# A nanobody against a helix and loop of a transcriptional repressor

The target was a transcriptional repressor from Candidatus Ornithospirochaeta, or possibly one domain of it. The site comprised a helical surface and the loop running out of it.

Target sequence: MSSYNTHQRSGIISFFEEHKDSSYTSEELLALLPDIPKSTLYRLLSKLKEEGIITESGNEGRSALYRYQGRGCPEHMHIRCRECGKTEHLDEETTKLIEKLVASDSGFEALNSTIFEGICEECRRKGR

Starting nanobody: EVQLVESGGGLVQAGGSLRLSCAASGSTISDYNTGWYRQAPGKQRVVVASITPSGITVYSNSVKGRFTISRDNAKNTVYLQMNSLKPEDTAVYYCWLKTDSDNLYWGQGTQVTVSS

All structures here were modelled and all effects on binding predicted from them, with nothing measured. Residues are numbered sequentially along each chain, not by an antibody scheme.

In the starting model, the binder's Asn33 in CDR1 and Ser50 in CDR2 met target Ala31, while Thr52 lay against target Glu27 and Val58 against target Glu28 and Leu32. From the framework, Tyr37 and Val47 reached target Pro34, and Asn61 hydrogen-bonded to target Glu18 and His19. CDR3 followed the target loop from Pro34 to Lys38, using Trp96, Lys98, Asp102 and Leu104. A script chose the changes, making each mutant from the best design so far.

## The CDRs along the target's helix and loop

As far as predicted binding went, changing Asp102 to Glu and Leu104 to Val in CDR3 was strongly detrimental. Asp102 had rested on target Pro37 and hydrogen-bonded to the Lys38 backbone, and Leu104 had covered target Pro34 and Asp35. The mutant could not be placed reliably. A longer acid may overshoot the backbone and a shorter hydrophobe fall short of the proline, but the two effects were not separated.

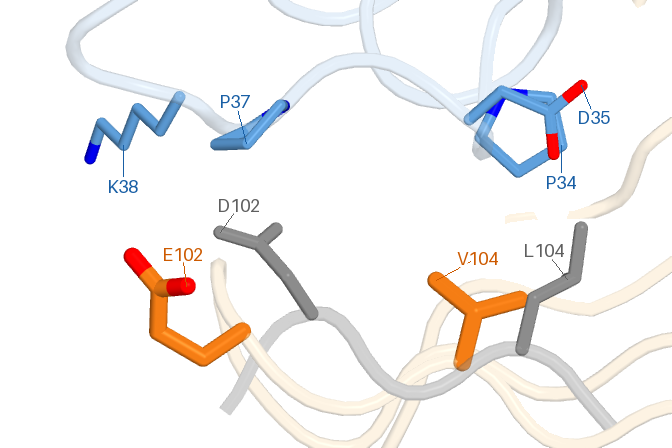
Leu104 to Val and Asp102 to Glu beside target Pro34, Asp35, Pro37 and Lys38, with old side chains gray, new ones orange and target residues blue. Throughout, dashed lines are the polar contacts of just the one model drawn; the discussion ignores those that don't recur across predictions.

The prediction for Ser54 to Gly in CDR2 with Asp102 to Pro was that it weakened binding. Ser54 had only grazed target Glu27, so Asp102 had more to lose. No dependable complex emerged, but proline cannot make the acid's hydrogen bond to target Lys38 and may also have bent CDR3.

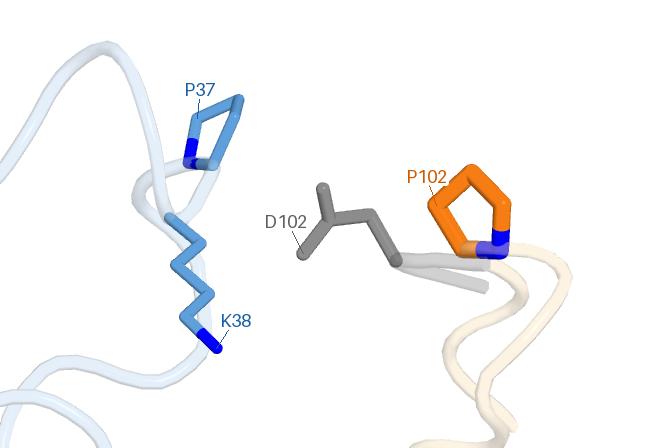
Asp102 to Pro, laid onto the earlier pose, near target Pro37 and Lys38.

Given Asn33 to Arg alone, the binder was expected to bind far worse. Asn33 had sat against the methyl group of target Ala31, and with arginine the model found no settled arrangement. Such a close approach to a helix probably leaves little room for a long, charged side chain.

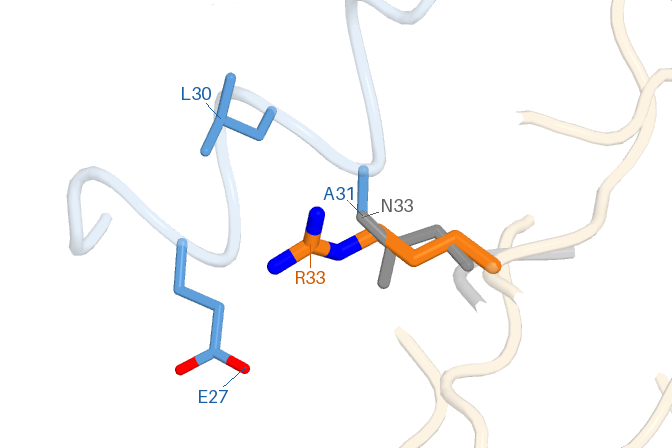
Asn33 to Arg with target Glu27, Leu30 and Ala31.

Binding was modelled for Val58 to Ile with Asp102 to Gly, which hurt it. Val58 had leaned on target Glu28 and Leu32, but the mutant's placement was too uncertain to show what isoleucine did there. Glycine removed the side chain that had met target Pro37 and Lys38, a plausible cost, though either change could have been responsible.

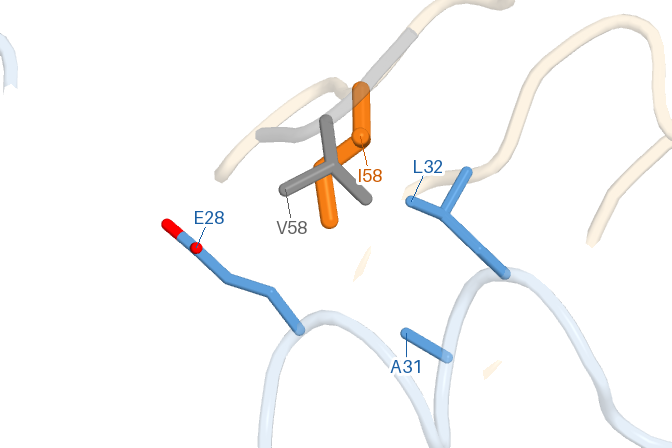
Val58 to Ile with target Glu28, Ala31 and Leu32.

For Ile56 to Arg in CDR2, together with Lys98 to Val and Leu104 to Ser, computed binding worsened sharply. Ile56 had merely skimmed target Glu27 and Glu28, whereas Lys98 had hydrogen-bonded to the backbone of target Pro34 and Ile36. There was no trustworthy new pose. Valine offers nothing to backbone carbonyls and serine little to a proline ring, so the mutant may have lost both its polar and its nonpolar hold on the loop.

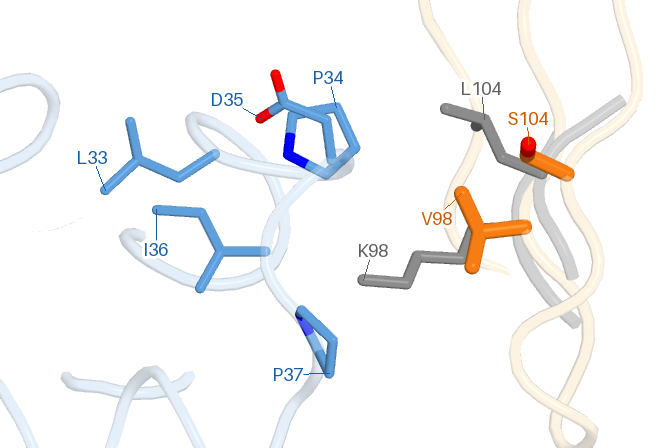
Lys98 to Val and Leu104 to Ser, superposed on the earlier pose, along target Leu33 to Pro37.

The mutant with Asn33 to Glu and Ser50 to Asn was one to drop, predicted to bind far worse. Both original residues had touched target Ala31, and Ser50 had also hydrogen-bonded to its backbone. The model gave no clear replacement for these contacts. Two larger polar groups, one charged, were probably hard to bury around an alanine.

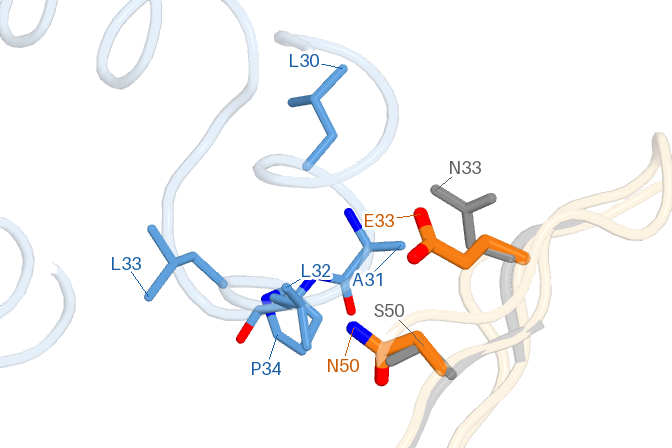
Ser50 to Asn and Asn33 to Glu, laid onto the earlier pose, beside target Leu30 to Pro34.

## Outer CDR1 and the base of CDR2

In terms of predicted binding, Thr28 to Lys in CDR1 was neutral. Neither residue kept any contact with the target, so the added charge presumably stayed in solvent. The starting nanobody remained the best design so far.

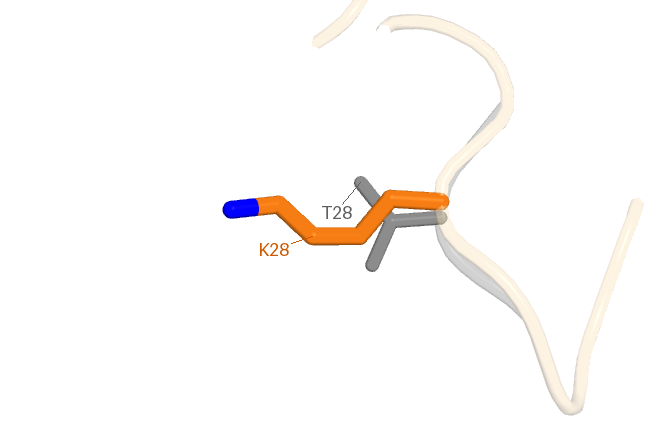
Thr28 to Lys, with no target residue near enough to draw.

The model's estimate was that Ser50 to Asp, Tyr59 to Met and Leu104 to Ala together weakened binding. The nanobody took a different pose, in which Asp50 left target Ala31, hydrogen-bonded to His19 and Tyr24, and lay against Leu32. Binder position 59, in CDR2, traded a faint contact with target Leu32 for one with Ser22, and Ala104 no longer held the target loop. The new hydrogen bonds apparently did not repay what was lost.

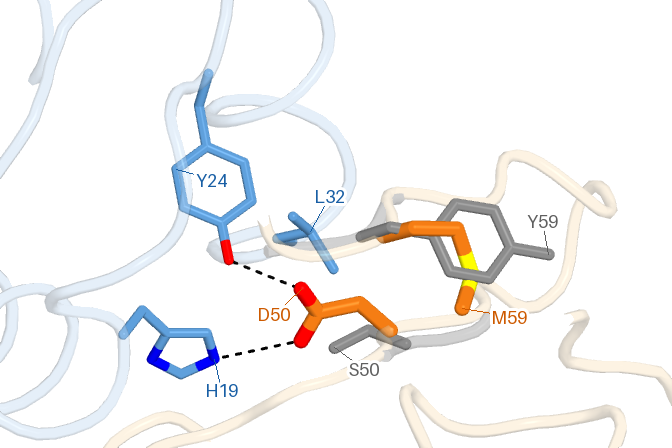
Ser50 to Asp and Tyr59 to Met near target His19, Tyr24 and Leu32, with the old binder laid onto the new pose.

With Ser50 to Gly and Val58 to Leu, the binder was expected to bind better, and this became the best design so far. Gly50 gave up the hydrogen bond and only brushed target Ala31 and Leu32, while Leu58 kept the contacts with target Glu28 and Leu32. The gains appeared in the framework, where Tyr37 now hydrogen-bonded to the target Leu32 backbone and Val47 reached target Phe15. Removing one side chain and lengthening another may have let this face settle more snugly, though neither change was tested alone.

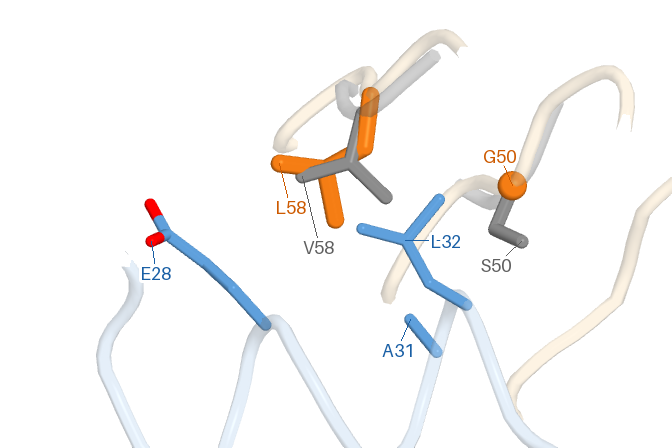
Val58 to Leu and Ser50 to Gly with target Glu28, Ala31 and Leu32.

## CDR2, CDR3 and the rim of the interface

Binding was computed for Ser54 to Arg with Lys98 to Trp, which hurt it badly. Ser54 had been at the fringe of target Glu27, and the mutant gave no reliable pose in which to look for a salt bridge. Tryptophan is a bulky, stiff substitute for an amine that reached the backbone at both target Pro34 and Ile36, making it the likelier culprit.

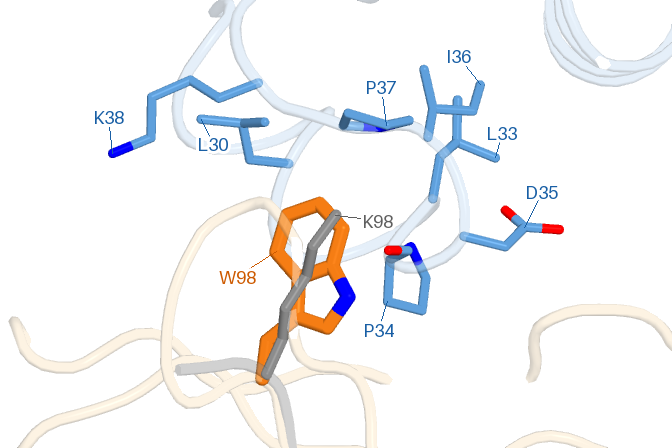
Lys98 to Trp, superposed on the earlier pose, by target Leu30 and Leu33 to Lys38.

For Thr57 to Leu in CDR2, with Ser101 to Asp and Asn103 to Asp in CDR3, predicted binding improved, and all three were carried forward. None of these positions touched the target consistently before or after, so the contacts did not explain the gain. Altered loop shape or a longer-range attraction to target Lys38 are only possibilities.

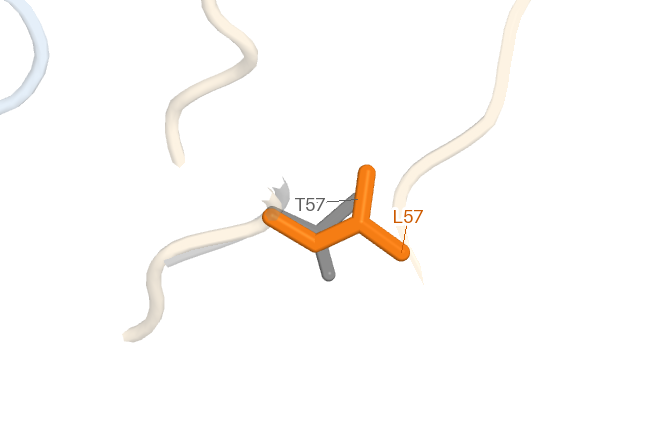
Thr57 to Leu, with the old binder laid onto the new pose and no target residue close enough to draw.

The mutant carrying Thr52 to Leu and Asp102 to Gly was discarded, with far worse predicted binding. In the best design so far, Thr52 just reached target Ala31 and Asp102 rested on target Pro37; the mutant had no well-defined placement. Leucine may have crowded the helix, while glycine again stripped a side chain from the edge of the interface.

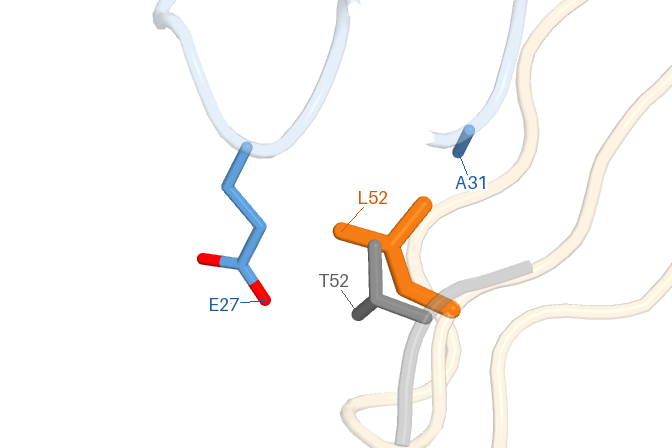
Thr52 to Leu with target Glu27 and Ala31.

As for Thr28 to Lys, tried again on this newer background, its computed effect was neutral. The position still made no lasting contact with the target, and threonine stayed.

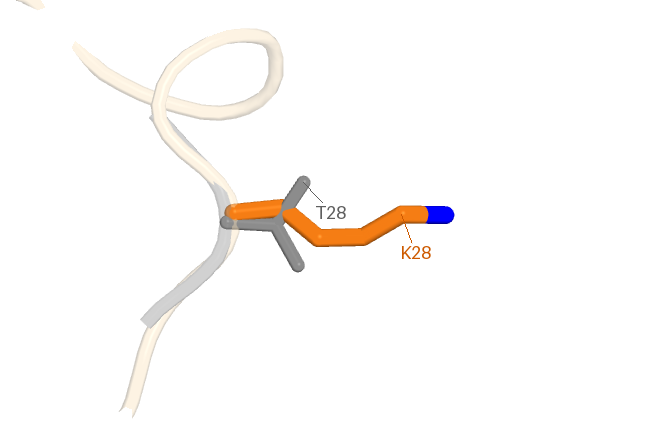
Thr28 to Lys, with no target residue within drawing distance.

The prediction was that Ser54 to Asp, Asp102 to Glu and Leu104 to Thr weakened binding. Position 54 stayed clear of the target, but the CDR3 contacts shifted. Glu102 scarcely reached target Pro37, while binder Asp101 moved onto Pro37 and Lys38 and hydrogen-bonded to the latter's backbone. Thr104 replaced leucine's packing with a hydrogen bond to the target Pro34 backbone, and Lys98 lost its bond to target Ile36. The new contacts seem to have been a poor exchange for the old.

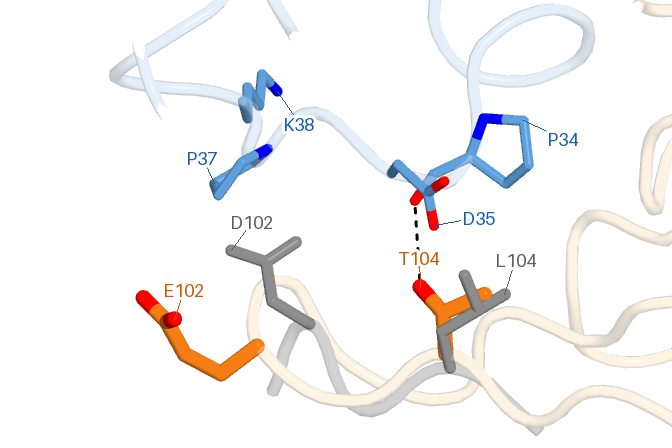
Leu104 to Thr and Asp102 to Glu with target Pro34, Asp35, Pro37 and Lys38.

## The helix-facing side of CDR2 and the base of CDR3

Given Ser54 to Gly, Ile56 to Val and Leu58 to Ile, the binder was expected to bind far worse. The contacts offered little explanation: position 54 remained free, Val56 grazed target Glu28 as isoleucine had, and Ile58 kept target Glu28 and Leu32 while adding Tyr24. A looser CDR2 or a less suitable branching at position 58 might have contributed.

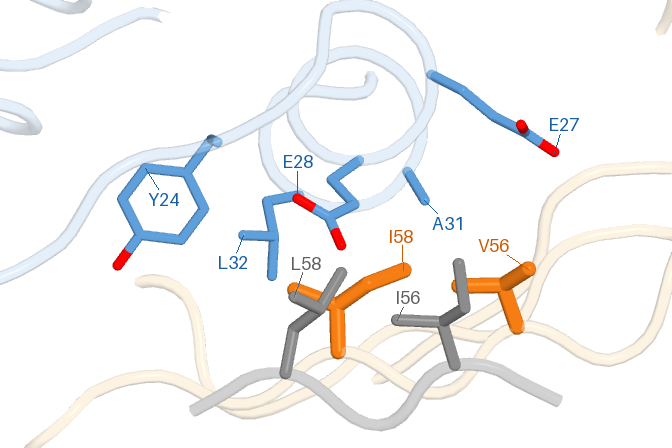
Leu58 to Ile and Ile56 to Val with target Tyr24, Glu27, Glu28, Ala31 and Leu32.

Binding was modelled for Ile56 to Asn with Trp96 to Leu, which hurt it severely. Ile56 had made only a glancing contact with target Glu28, but Trp96 had spanned target Ala31 and Pro34, linking helix and loop. The mutant yielded no convincing complex. An indole offers proline a broad, flat face, which leucine probably could not reproduce.

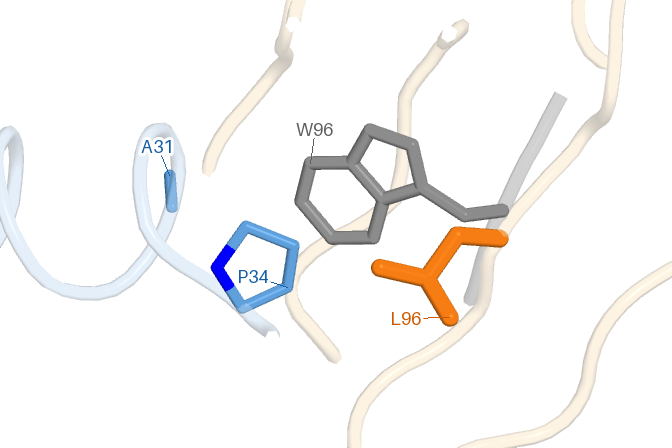
Trp96 to Leu with target Ala31 and Pro34.

With Leu58 to Lys and Lys98 to Trp, predicted binding worsened greatly, and the pose was again unresolved. The first change put a charge where leucine had covered target Leu32, and the second removed the amine that bonded to the target loop. Any attraction between Lys58 and target Glu28 was evidently not enough to compensate.

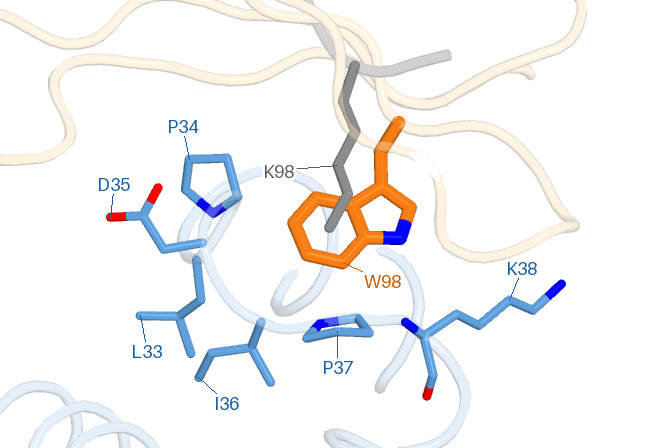
Lys98 to Trp along target Leu33 to Lys38.

The Pro53 to Ser mutant, in CDR2, was a keeper, predicted to bind better. Neither residue held the target itself, but the neighbours engaged: Thr52 settled against target Glu27, Ser54 hydrogen-bonded to it, and Ile56 closed onto target Glu28. Releasing proline's backbone constraint probably let CDR2 fit the helix, and since the change came alone, the credit was its own.

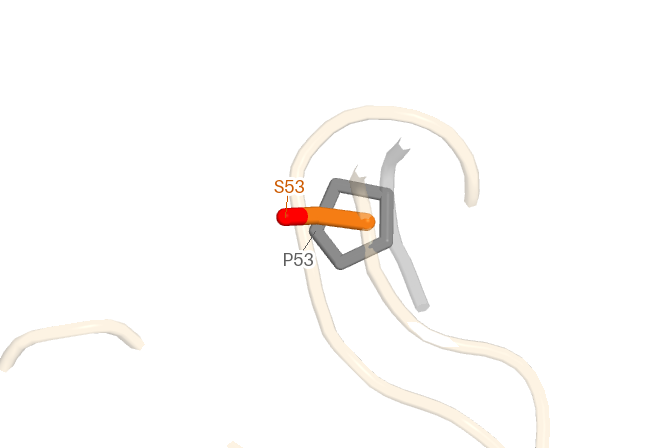
Pro53 to Ser, with no target residue close enough to show.

## The interface as a whole

That mutant was the overall best, carrying Ser50 to Gly, Pro53 to Ser, Thr57 to Leu, Val58 to Leu, Ser101 to Asp and Asn103 to Asp. It was predicted to bind far better than the start, although its interface was modelled with only moderate confidence.

Final nanobody: EVQLVESGGGLVQAGGSLRLSCAASGSTISDYNTGWYRQAPGKQRVVVAGITSSGILLYSNSVKGRFTISRDNAKNTVYLQMNSLKPEDTAVYYCWLKTDDDDLYWGQGTQVTVSS

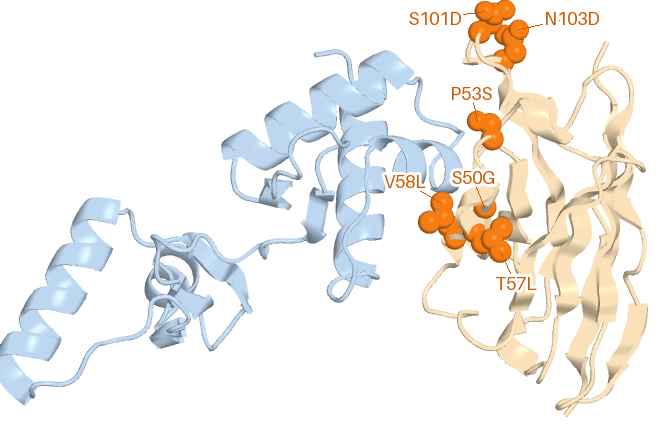
The final complex, with the target pale blue, the binder pale orange and side chains that differ from the start as orange spheres.

Along the target loop, the predictions favored keeping the original CDR3 contacts: aromatic Trp96 across target Ala31 and Pro34, the Lys98 amine at the backbone carbonyls, a short acid at 102 by target Pro37 and Lys38, and Leu104 over target Pro34 and Asp35. Every mutant that altered one of these fared worse, though always with other changes present. Framework Tyr37, Val47 and Asn61 also carried contacts but were never varied.

Against the helix, the predictions favored a compact Asn33, glycine at 50 paired with leucine at 58, and serine over proline at 53, with Thr52, Ser54 and Ile56 meeting target Glu27 and Glu28. Leu57, Asp101 and Asp103 were favored as a group, for no clear structural reason. The models argued against arginine at 33 and, less directly, against larger polar residues at 50, bulk at 52 or 98, isoleucine or lysine at 58, and smaller side chains at 96 or 104.